# Side-chain requirements of a nanobody against a Rhizobium response regulator

A binder at this site must cover exposed leucine and phenylalanine side chains while accommodating an adjacent aspartate and lysine, whose charges are costly to bury without partners. The target is a response regulator, possibly a single domain of it, from an unclassified Rhizobium. All structures and binding effects described here are computed, with no experimental measurement.

Target sequence: MKLRVLIADESEAVRKIAADILGQMGYDCGQCATTLEALARSDAQMPDALIVDSAMTGALDLIRAVRSMRDGRRPLILYSLVKADLRCLMAGKTAGASDFLLKPFDRKVLAAAFSAIPSMEAVA

Starting nanobody: EVQLQASGGGLVQPGGSLRLSCAASGISLFTATTSWYRQAPGKQREVVATISRSGDTIYQDSVEGRFTISRDMAKNTVYLQMNSLKPEDTAVYFCNAHVYYGGPSEYWGQGTQVTVSS

Here is the predicted structure of the unmutated complex.
């Protein structure tokens, strides 16, 4: 049984790269172009992880809304940043993000970020 | 039990350097996002540096170029190398670990005093 990841980013290229890398690592990835789509899919079936691009309209509201759902404390939520901006990082953390990702990210960065979910891996 | 043990504070002159250490037990820093915060008297606690699980770092503007956050995974320790210290850096410094294991958890070390005074 594969762990489920939603990738919320307006950039199709970023979503495809992230989904390809994570798919090769054994995750089942969904791609969302808007925060409304990611919210709806999270409400329908809470993912094991959610990657949220900080530049999306409503990114922080999405994180807060997911954390407020039943079972909303469960997912690993990664807040994706283009600029190394500590104020932006802290806003994501305050909203409920678990960690941050600096773009561009690659396989090593994603593997490190996802190694923090031993209870969410297929072993369980 | 998770414990963070912060040390390395002290009194230094402006322009001096200090290295803060935060040794972790009960968790692996490989699974944590770690940060250094500081709190000056009468001020709100503020984050000064963060290092992600992947090793990416982000700094507060006022310390970028002067402070370096790093980890030694063999010693399970996070460091803050503070160079070119200014009186404005005077504060109690705290390490923080944000761990995602079975759900989100946050841990704080005890503070270590840094005083920059001529």
């Amino acid at each position: 049984m594969k762990l489920r990841v939603l990738i919320a980013d307006e950039s199709e290229a970023v979503r495809k790269i992230a989904a390809d890398i994570l798919g090769q690592m054994g995750y089942d990835c969904g791609q969302c172009a808007t925060t409304l789509e990611a919210l709806a899919r999270s409400d329908a079936q809470m993912p094991d992880a959610l990657i949220v691009d900080s530049a999306m309209t409503g990114a922080l509201d999405l994180i807060r809304a997911v954390r407020s759902m039943r079972d909303g404390r469960r997912p690993l939520i990664l807040y994706s940043l283009v600029k190394a901006d500590l104020r932006c990082l802290m806003a994501g953390k305050t909203a409920g993000a678990s960690d941050f990702l600096l773009k561009p990210f690659d396989r090593k960065v994603l593997a490190a970020a996802f190694s923090a979910i031993p209870s969410m891996e297929a072993v369980a | 039990e998770v414990q963070l043990q912060a040390s390395g504070g002290g009194l230094v002159q402006p322009g001096g350097s200090l290295r803060l250490s935060c040794a972790a037990s009960g968790i692996s820093l490989f699974t944590a996002t770690t940060s250094w915060y500081r709190q000056a008297p009468g001020k709100q606690r503020e984050v000064v540096a963060t290092i992600s699980r992947s090793g990416d770092t982000i700094y507060q503007d006022s310390v970028e170029g002067r402070f370096t956050i790093s980890r030694d995974m063999a010693k399970n320790t996070v460091y803050l190398q503070m160079n070119s210290l200014k009186p404005e850096d005077t504060a109690v410094y705290f390490c923080n670990a944000h761990v995602y294991y079975g759900g989100p958890s946050e841990y704080w070390g005890q503070g270590t005093q840094v005083t920059v005074s001529s």

Residues are numbered sequentially along each chain, without an antibody numbering scheme. Initially, binder CDR2 residues Thr50, Ser52, Asp56 and Ile58 cover a hydrophobic patch that includes target Leu89, Phe100 and Leu102. Binder Thr33 and Arg53 engage target Asp99, while binder Tyr37, Asn96 and Glu106 surround target Lys93. Each round mutates the running best, beginning with this design.

## The Phe100 patch and its margins

In round 1, predicted binding to the target is lower for p.Ser52Thr, and the starting design stays. Binder Ser52 rests against target Phe100, whereas the variant cannot be placed reliably. The added methyl may crowd this contact.

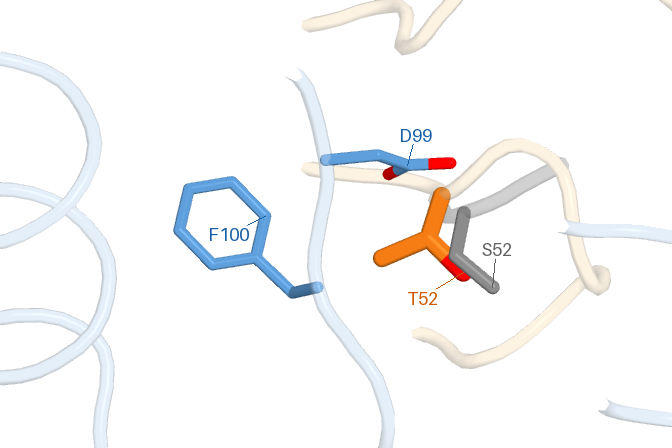
The p.Ser52Thr site near target Asp99 and Phe100, with the old side chain gray, the new one orange and target residues blue. The close-ups each come from a single predicted structure, whose polar contacts are dashed; the text counts only contacts that most of the models share.

Round 2 tests p.Thr31Ile/p.His98Asn, a predicted improvement that becomes the running best. Binder residue 31 only grazes target Ala116 in either form. Binder His98 hydrogen-bonds to the target Ser98 backbone, whereas Asn98 merely brushes target Lys93, and the backbone of binder Pro104 gains a hydrogen bond to target Arg73. CDR3 may settle more favorably, but neither mutation can be credited alone.

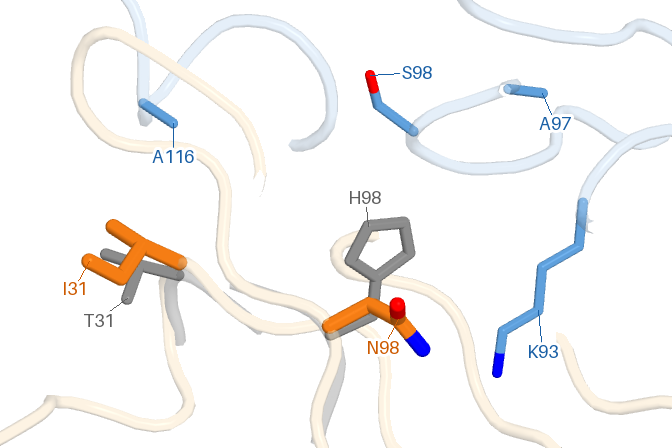
The p.Thr31Ile/p.His98Asn sites with target Lys93, Ala97, Ser98 and Ala116.

Round 3 introduces p.Phe30Ser, and computed affinity worsens, so Phe30 is kept. This binder ring lies against target Ser115, which serine hardly reaches. New packing by binder Ile31 and Arg53 apparently fails to offset the loss of the ring and of the bond from binder Pro104 to target Arg73.

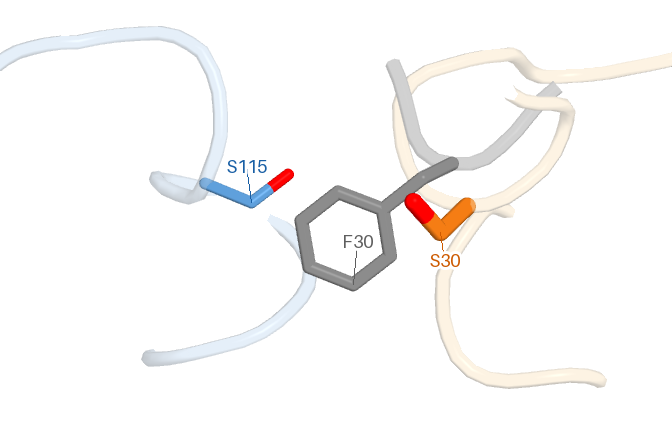
The p.Phe30Ser site beside target Ser115.

For p.Phe30Ser/p.Asp56Asn/p.Gly103Thr in round 4, the prediction is greatly weakened binding relative to the running best, which stands. The original binder residues meet target Ser115, Phe100 with Leu102, and (marginally) Arg73, respectively, but the variant has no dependable pose. Ser30 is already unfavorable alone, and the other mutations may add to the cost in unknown shares.

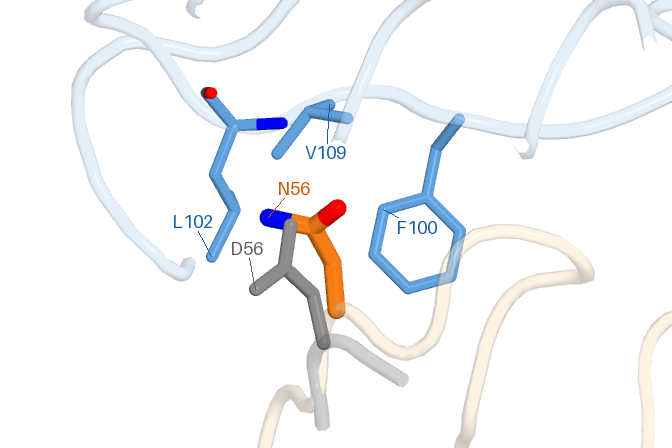
The p.Asp56Asn site with target Phe100, Leu102 and Val109.

In round 5 the binder receives p.Asp56Trp, and the outcome is a large decline in predicted binding. Binder Asp56, which is retained, sits against target Phe100 and Leu102. No convincing complex emerges with tryptophan, suggesting that an indole is too bulky here despite the hydrophobic neighbors.

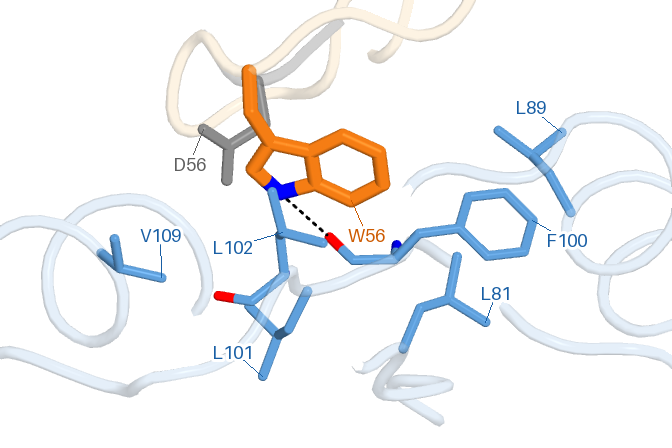
The p.Asp56Trp site amid target residues including Leu89, Phe100, Leu102 and Val109.

Round 6, p.Thr50Ile/p.Ser54Gly/p.Tyr100Leu, is computed to be unfavorable and is dropped. Binder Ile50 preserves threonine's contacts with target Leu89 and Phe100, but Gly54 loses most of serine's contact with target Val109. Binder Tyr100 hydrogen-bonds to the backbone of target Arg74 and Leu76 and packs broadly around them, whereas Leu100 lies against target Ala97 and Ser98. Losing the ring and its hydroxyl is a plausible cost, although it is not isolated.

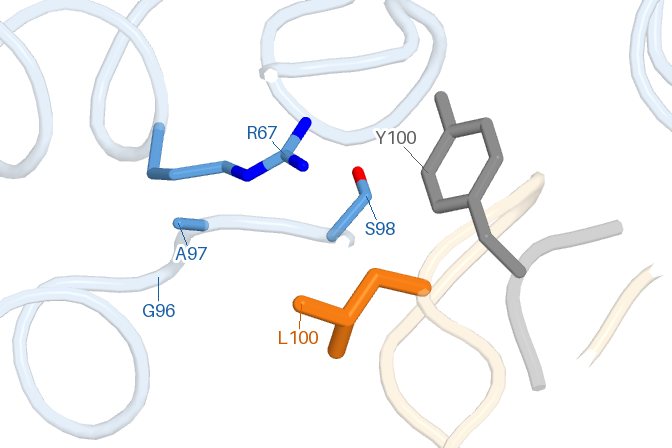
The p.Tyr100Leu site near target Arg67, Gly96, Ala97 and Ser98, with the old binder superposed on the new pose.

## The Leu86 and Lys93 helix

For p.Ile58Leu/p.Asn98Leu in round 7, modelled binding is lower, and neither mutation is kept. Binder Leu58 retains isoleucine's contacts with target Ala84, Asp85, Leu86, Leu89 and Phe100 and adds Leu102. Binder Leu98 presses on target Lys93 and Ser98, where asparagine only skims the lysine. The extra contacts do not explain the decline, though a nonpolar group beside a charged amine may be costly.

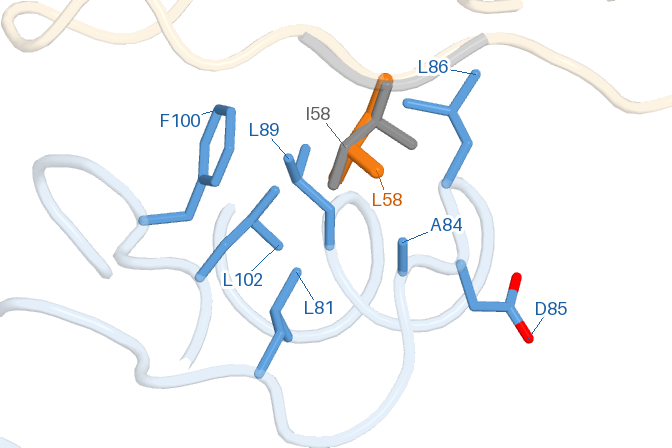
The p.Ile58Leu site with target residues including Leu86, Leu89, Phe100 and Leu102.

Round 8 tests p.Ile58Trp/p.Asn96Arg, a severe predicted impairment that is discarded. Binder Ile58 occupies the hydrophobic patch and Asn96 hydrogen-bonds to target Lys93, while the variant's position is uncertain. Tryptophan may overfill the patch, arginine may repel the lysine, or both.

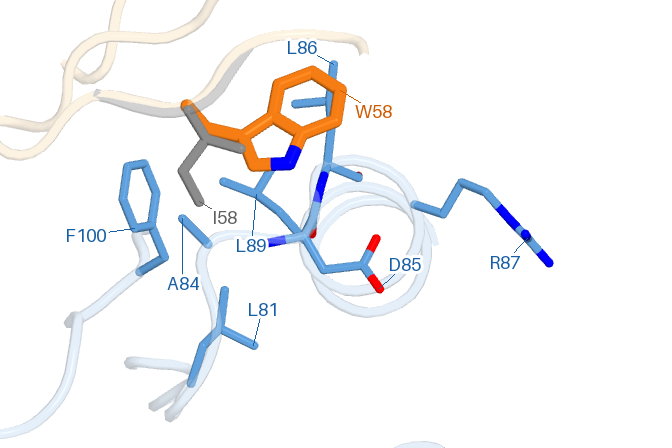
The p.Ile58Trp site near target Leu86, Leu89 and Phe100, with the variant superposed on the earlier pose.

## The Val109 edge and the periphery

Round 9 introduces p.Ser54Ala, and computed affinity improves, giving a new running best. Both binder side chains contact target Val109, and binder Arg53 gains a hydrogen bond to the target Ala113 backbone. A methyl probably suits the valine better than a hydroxyl that must shed water.

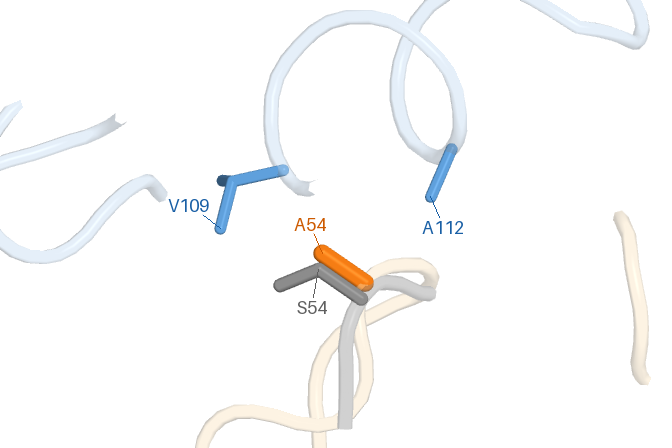
The p.Ser54Ala site beside target Val109 and Ala112.

For p.Ser105Ala in round 10, the prediction is weakened binding relative to the running best, so Ser105 remains. Neither binder residue makes a persistent target contact, and the contacts leave this result unexplained.

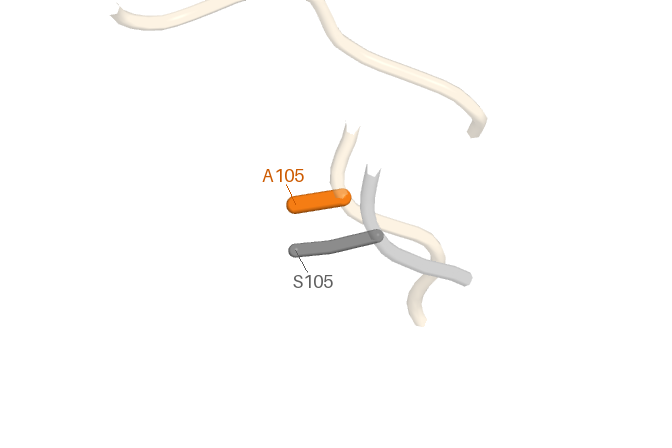
The p.Ser105Ala site, with no target residue near enough to be drawn.

## The strand from Asp99 to Leu102

In round 11 the binder receives p.Thr33Lys/p.Ser52Arg/p.Asp56Leu, and predicted binding declines steeply, leaving the running best unchanged. Binder Thr33 hydrogen-bonds to target Asp99 and the Ser98 backbone, while binder Ser52 and Asp56 touch target Phe100 and Leu102, respectively. The variant yields no trustworthy arrangement. Two long cationic side chains may crowd the strand despite its nearby negative charge.

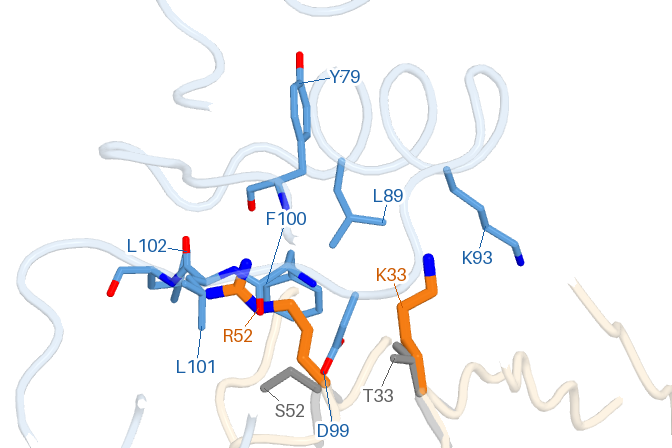
The p.Thr33Lys/p.Ser52Arg sites near target Lys93, Asp99 and Phe100, with the variant superposed on the earlier pose.

Round 12, p.Ala32Gly/p.Thr33Met/p.Asp56Glu, is computed to be strongly favorable, and all three mutations are carried forward. Binder Gly32 lightly touches target Asp99, where alanine has no stable contact. Binder Met33 gives up threonine's hydrogen bonds but keeps its packing on target Asp99 and Phe100 and reaches Lys93. Binder Glu56 keeps aspartate's contact with target Leu102, adding a hydrogen bond to its backbone and packing against Val109.

Binder Arg53 also gains hydrogen bonds to the backbone of target Ala112 and Ser115, while binder Phe30 and Ile31 lose their packing on target Ser115 and Ala116. Longer, flexible side chains at 33 and 56 may fit the strand better, although the individual contributions are unresolved.

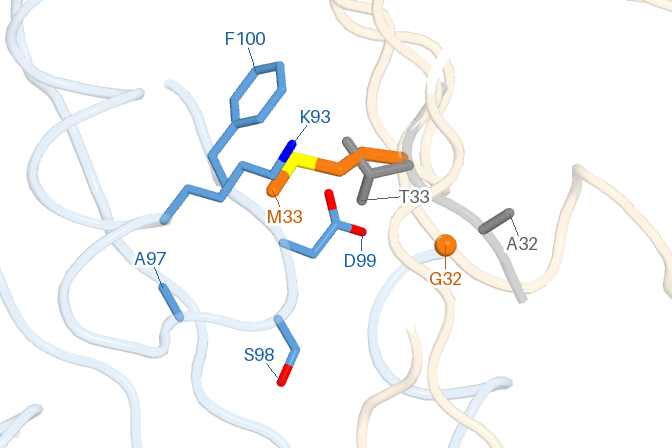
The p.Ala32Gly/p.Thr33Met sites with target residues including Lys93, Asp99 and Phe100.

For p.Met33Pro/p.Glu56Asn in round 13, modelled binding is much lower, and the pair is rejected. Binder Pro33 retains only target Asp99 among methionine's partners, and binder Asn98 loses hydrogen bonds it has by now formed to the backbone of target Ala97 and Ser98. Binder Asn56 still bonds to the target Leu102 backbone but trades Val109 for Phe100. Proline's short reach and rigid backbone are plausible causes, though Asn56 may contribute.

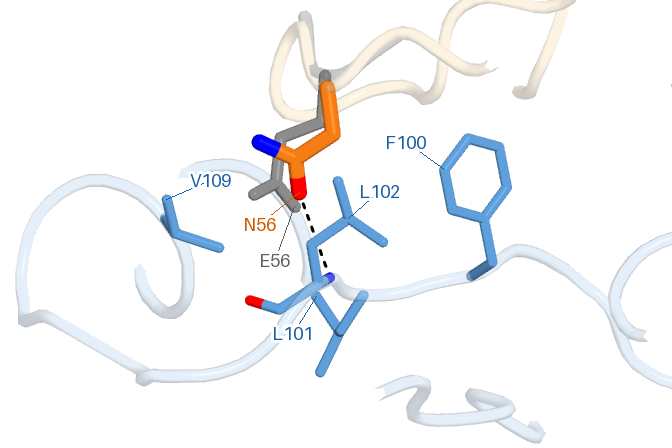
The p.Glu56Asn site with target Phe100, Leu101, Leu102 and Val109.

Round 14 tests p.Ser52Ile, a predicted impairment that is not retained. Isoleucine contacts target Phe100 as serine does, but binder Thr50 loses that ring, Met33 loses its packing on target Asp99, and Arg53 loses its bond to the target Ser115 backbone. Together with the threonine result, this suggests that a branched side chain here disturbs its neighbors.

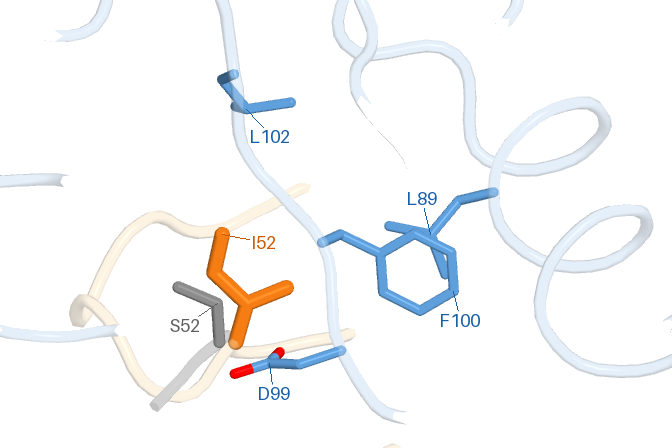
The p.Ser52Ile site with target Leu89, Asp99, Phe100 and Leu102.

For p.Ser52Lys/p.Asn96Phe in round 15, the prediction is greatly weakened binding relative to the running best, which holds. Binder Ser52 abuts target Phe100 and Asn96 bonds to target Lys93, but the variant has no well-defined binding mode. Lysine may be too long for position 52, and phenylalanine cannot reproduce asparagine's hydrogen bond.

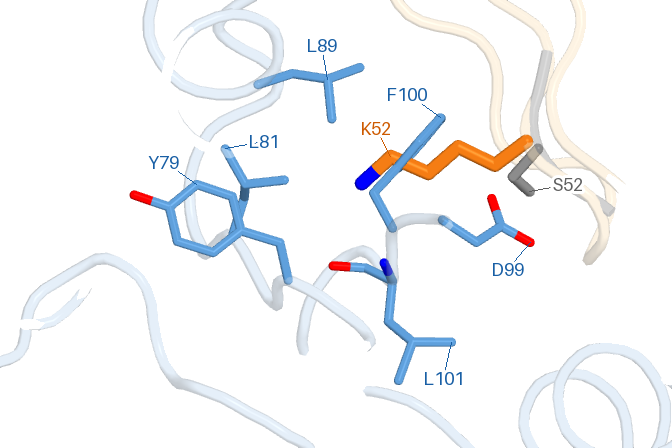
The p.Ser52Lys site near target Leu89, Asp99 and Phe100, with the variant superposed on the earlier pose.

In round 16 the binder receives p.Ser52Asp/p.Gly102Ser, with a large decline in expected binding, and both are set aside. Binder Asp52 maintains contact with target Phe100 but brings a like charge close to target Asp99. Binder Ser102 lacks glycine's faint contact with target Arg74, and binder Arg53 and Ala54 lose contacts with target Ser115 and Val109, respectively. Repulsion is a likely contributor, though the mutations are not tested separately.

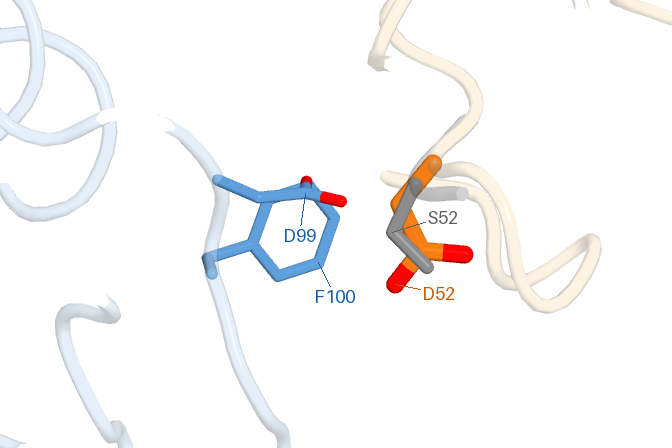
The p.Ser52Asp site beside target Asp99 and Phe100.

## The outer edge of CDR1

Round 17, p.Ser28Thr, is computed to be favorable and is adopted. Neither binder residue contacts the target consistently, so any effect is presumably indirect. Binder Met33 now reaches target Leu89, binder Asn98 exchanges a hydrogen bond to the target Ala97 backbone for one to Lys93, and binder Arg53 loses its packing on target Ser115 and its bond to that backbone.

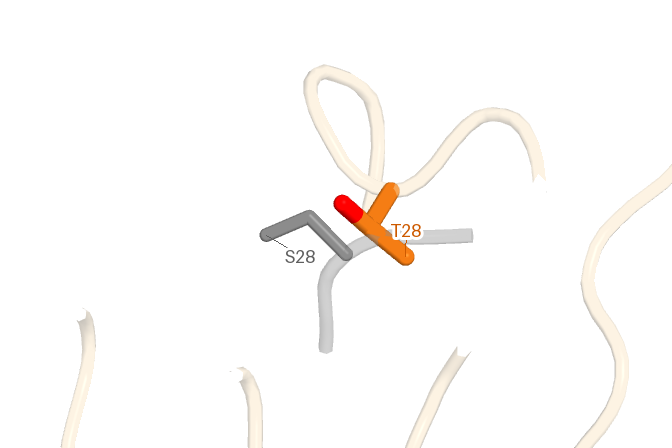
The p.Ser28Thr site, with no target residue within drawing distance.

## The assembled interface

The overall best design is p.Ser28Thr/p.Thr31Ile/p.Ala32Gly/p.Thr33Met/p.Ser54Ala/p.Asp56Glu/p.His98Asn. It is predicted to bind far better than the starting nanobody, and its interface is modelled with confidence.

Final sequence: EVQLQASGGGLVQPGGSLRLSCAASGITLFIGMTSWYRQAPGKQREVVATISRAGETIYQDSVEGRFTISRDMAKNTVYLQMNSLKPEDTAVYFCNANVYYGGPSEYWGQGTQVTVSS

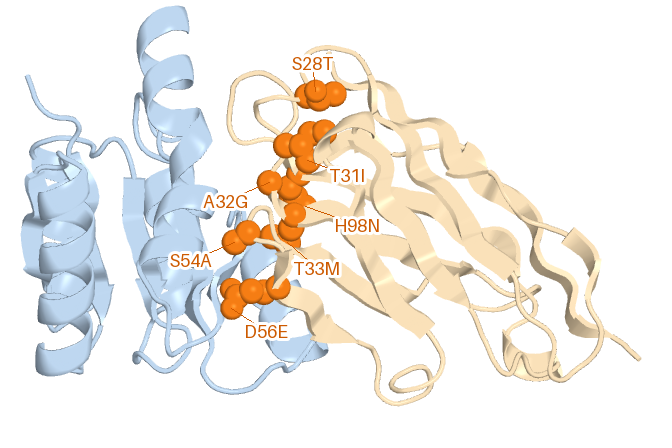
The whole final complex, with the target pale blue, the binder pale orange and side chains that differ from the start as orange spheres.

The predictions favor a closely fitted cover over target Leu89, Phe100 and Leu102, supplied by binder Ile58, Thr50 and a small, neutral Ser52. They favor a small nonpolar Ala54 against target Val109 and, as a set with Gly32, flexible Met33 and Glu56 along the target strand. Around this core, the best model gives target Lys93 polar partners in binder Tyr37, Asn96, Asn98 and Glu106. It meets target Asp99 with the backbone of binder Met33 and Arg53 and with binder Tyr100, and retains an aromatic residue at binder position 30.

The predictions disfavor branching at binder position 52, tryptophan at 56 and serine at 30. Combined mutations also argue, less directly, against charge at 52, proline at 33, extra bulk at 58, removal of the Tyr100 ring, and replacement of the binder asparagines beside target Lys93 with cationic or nonpolar residues.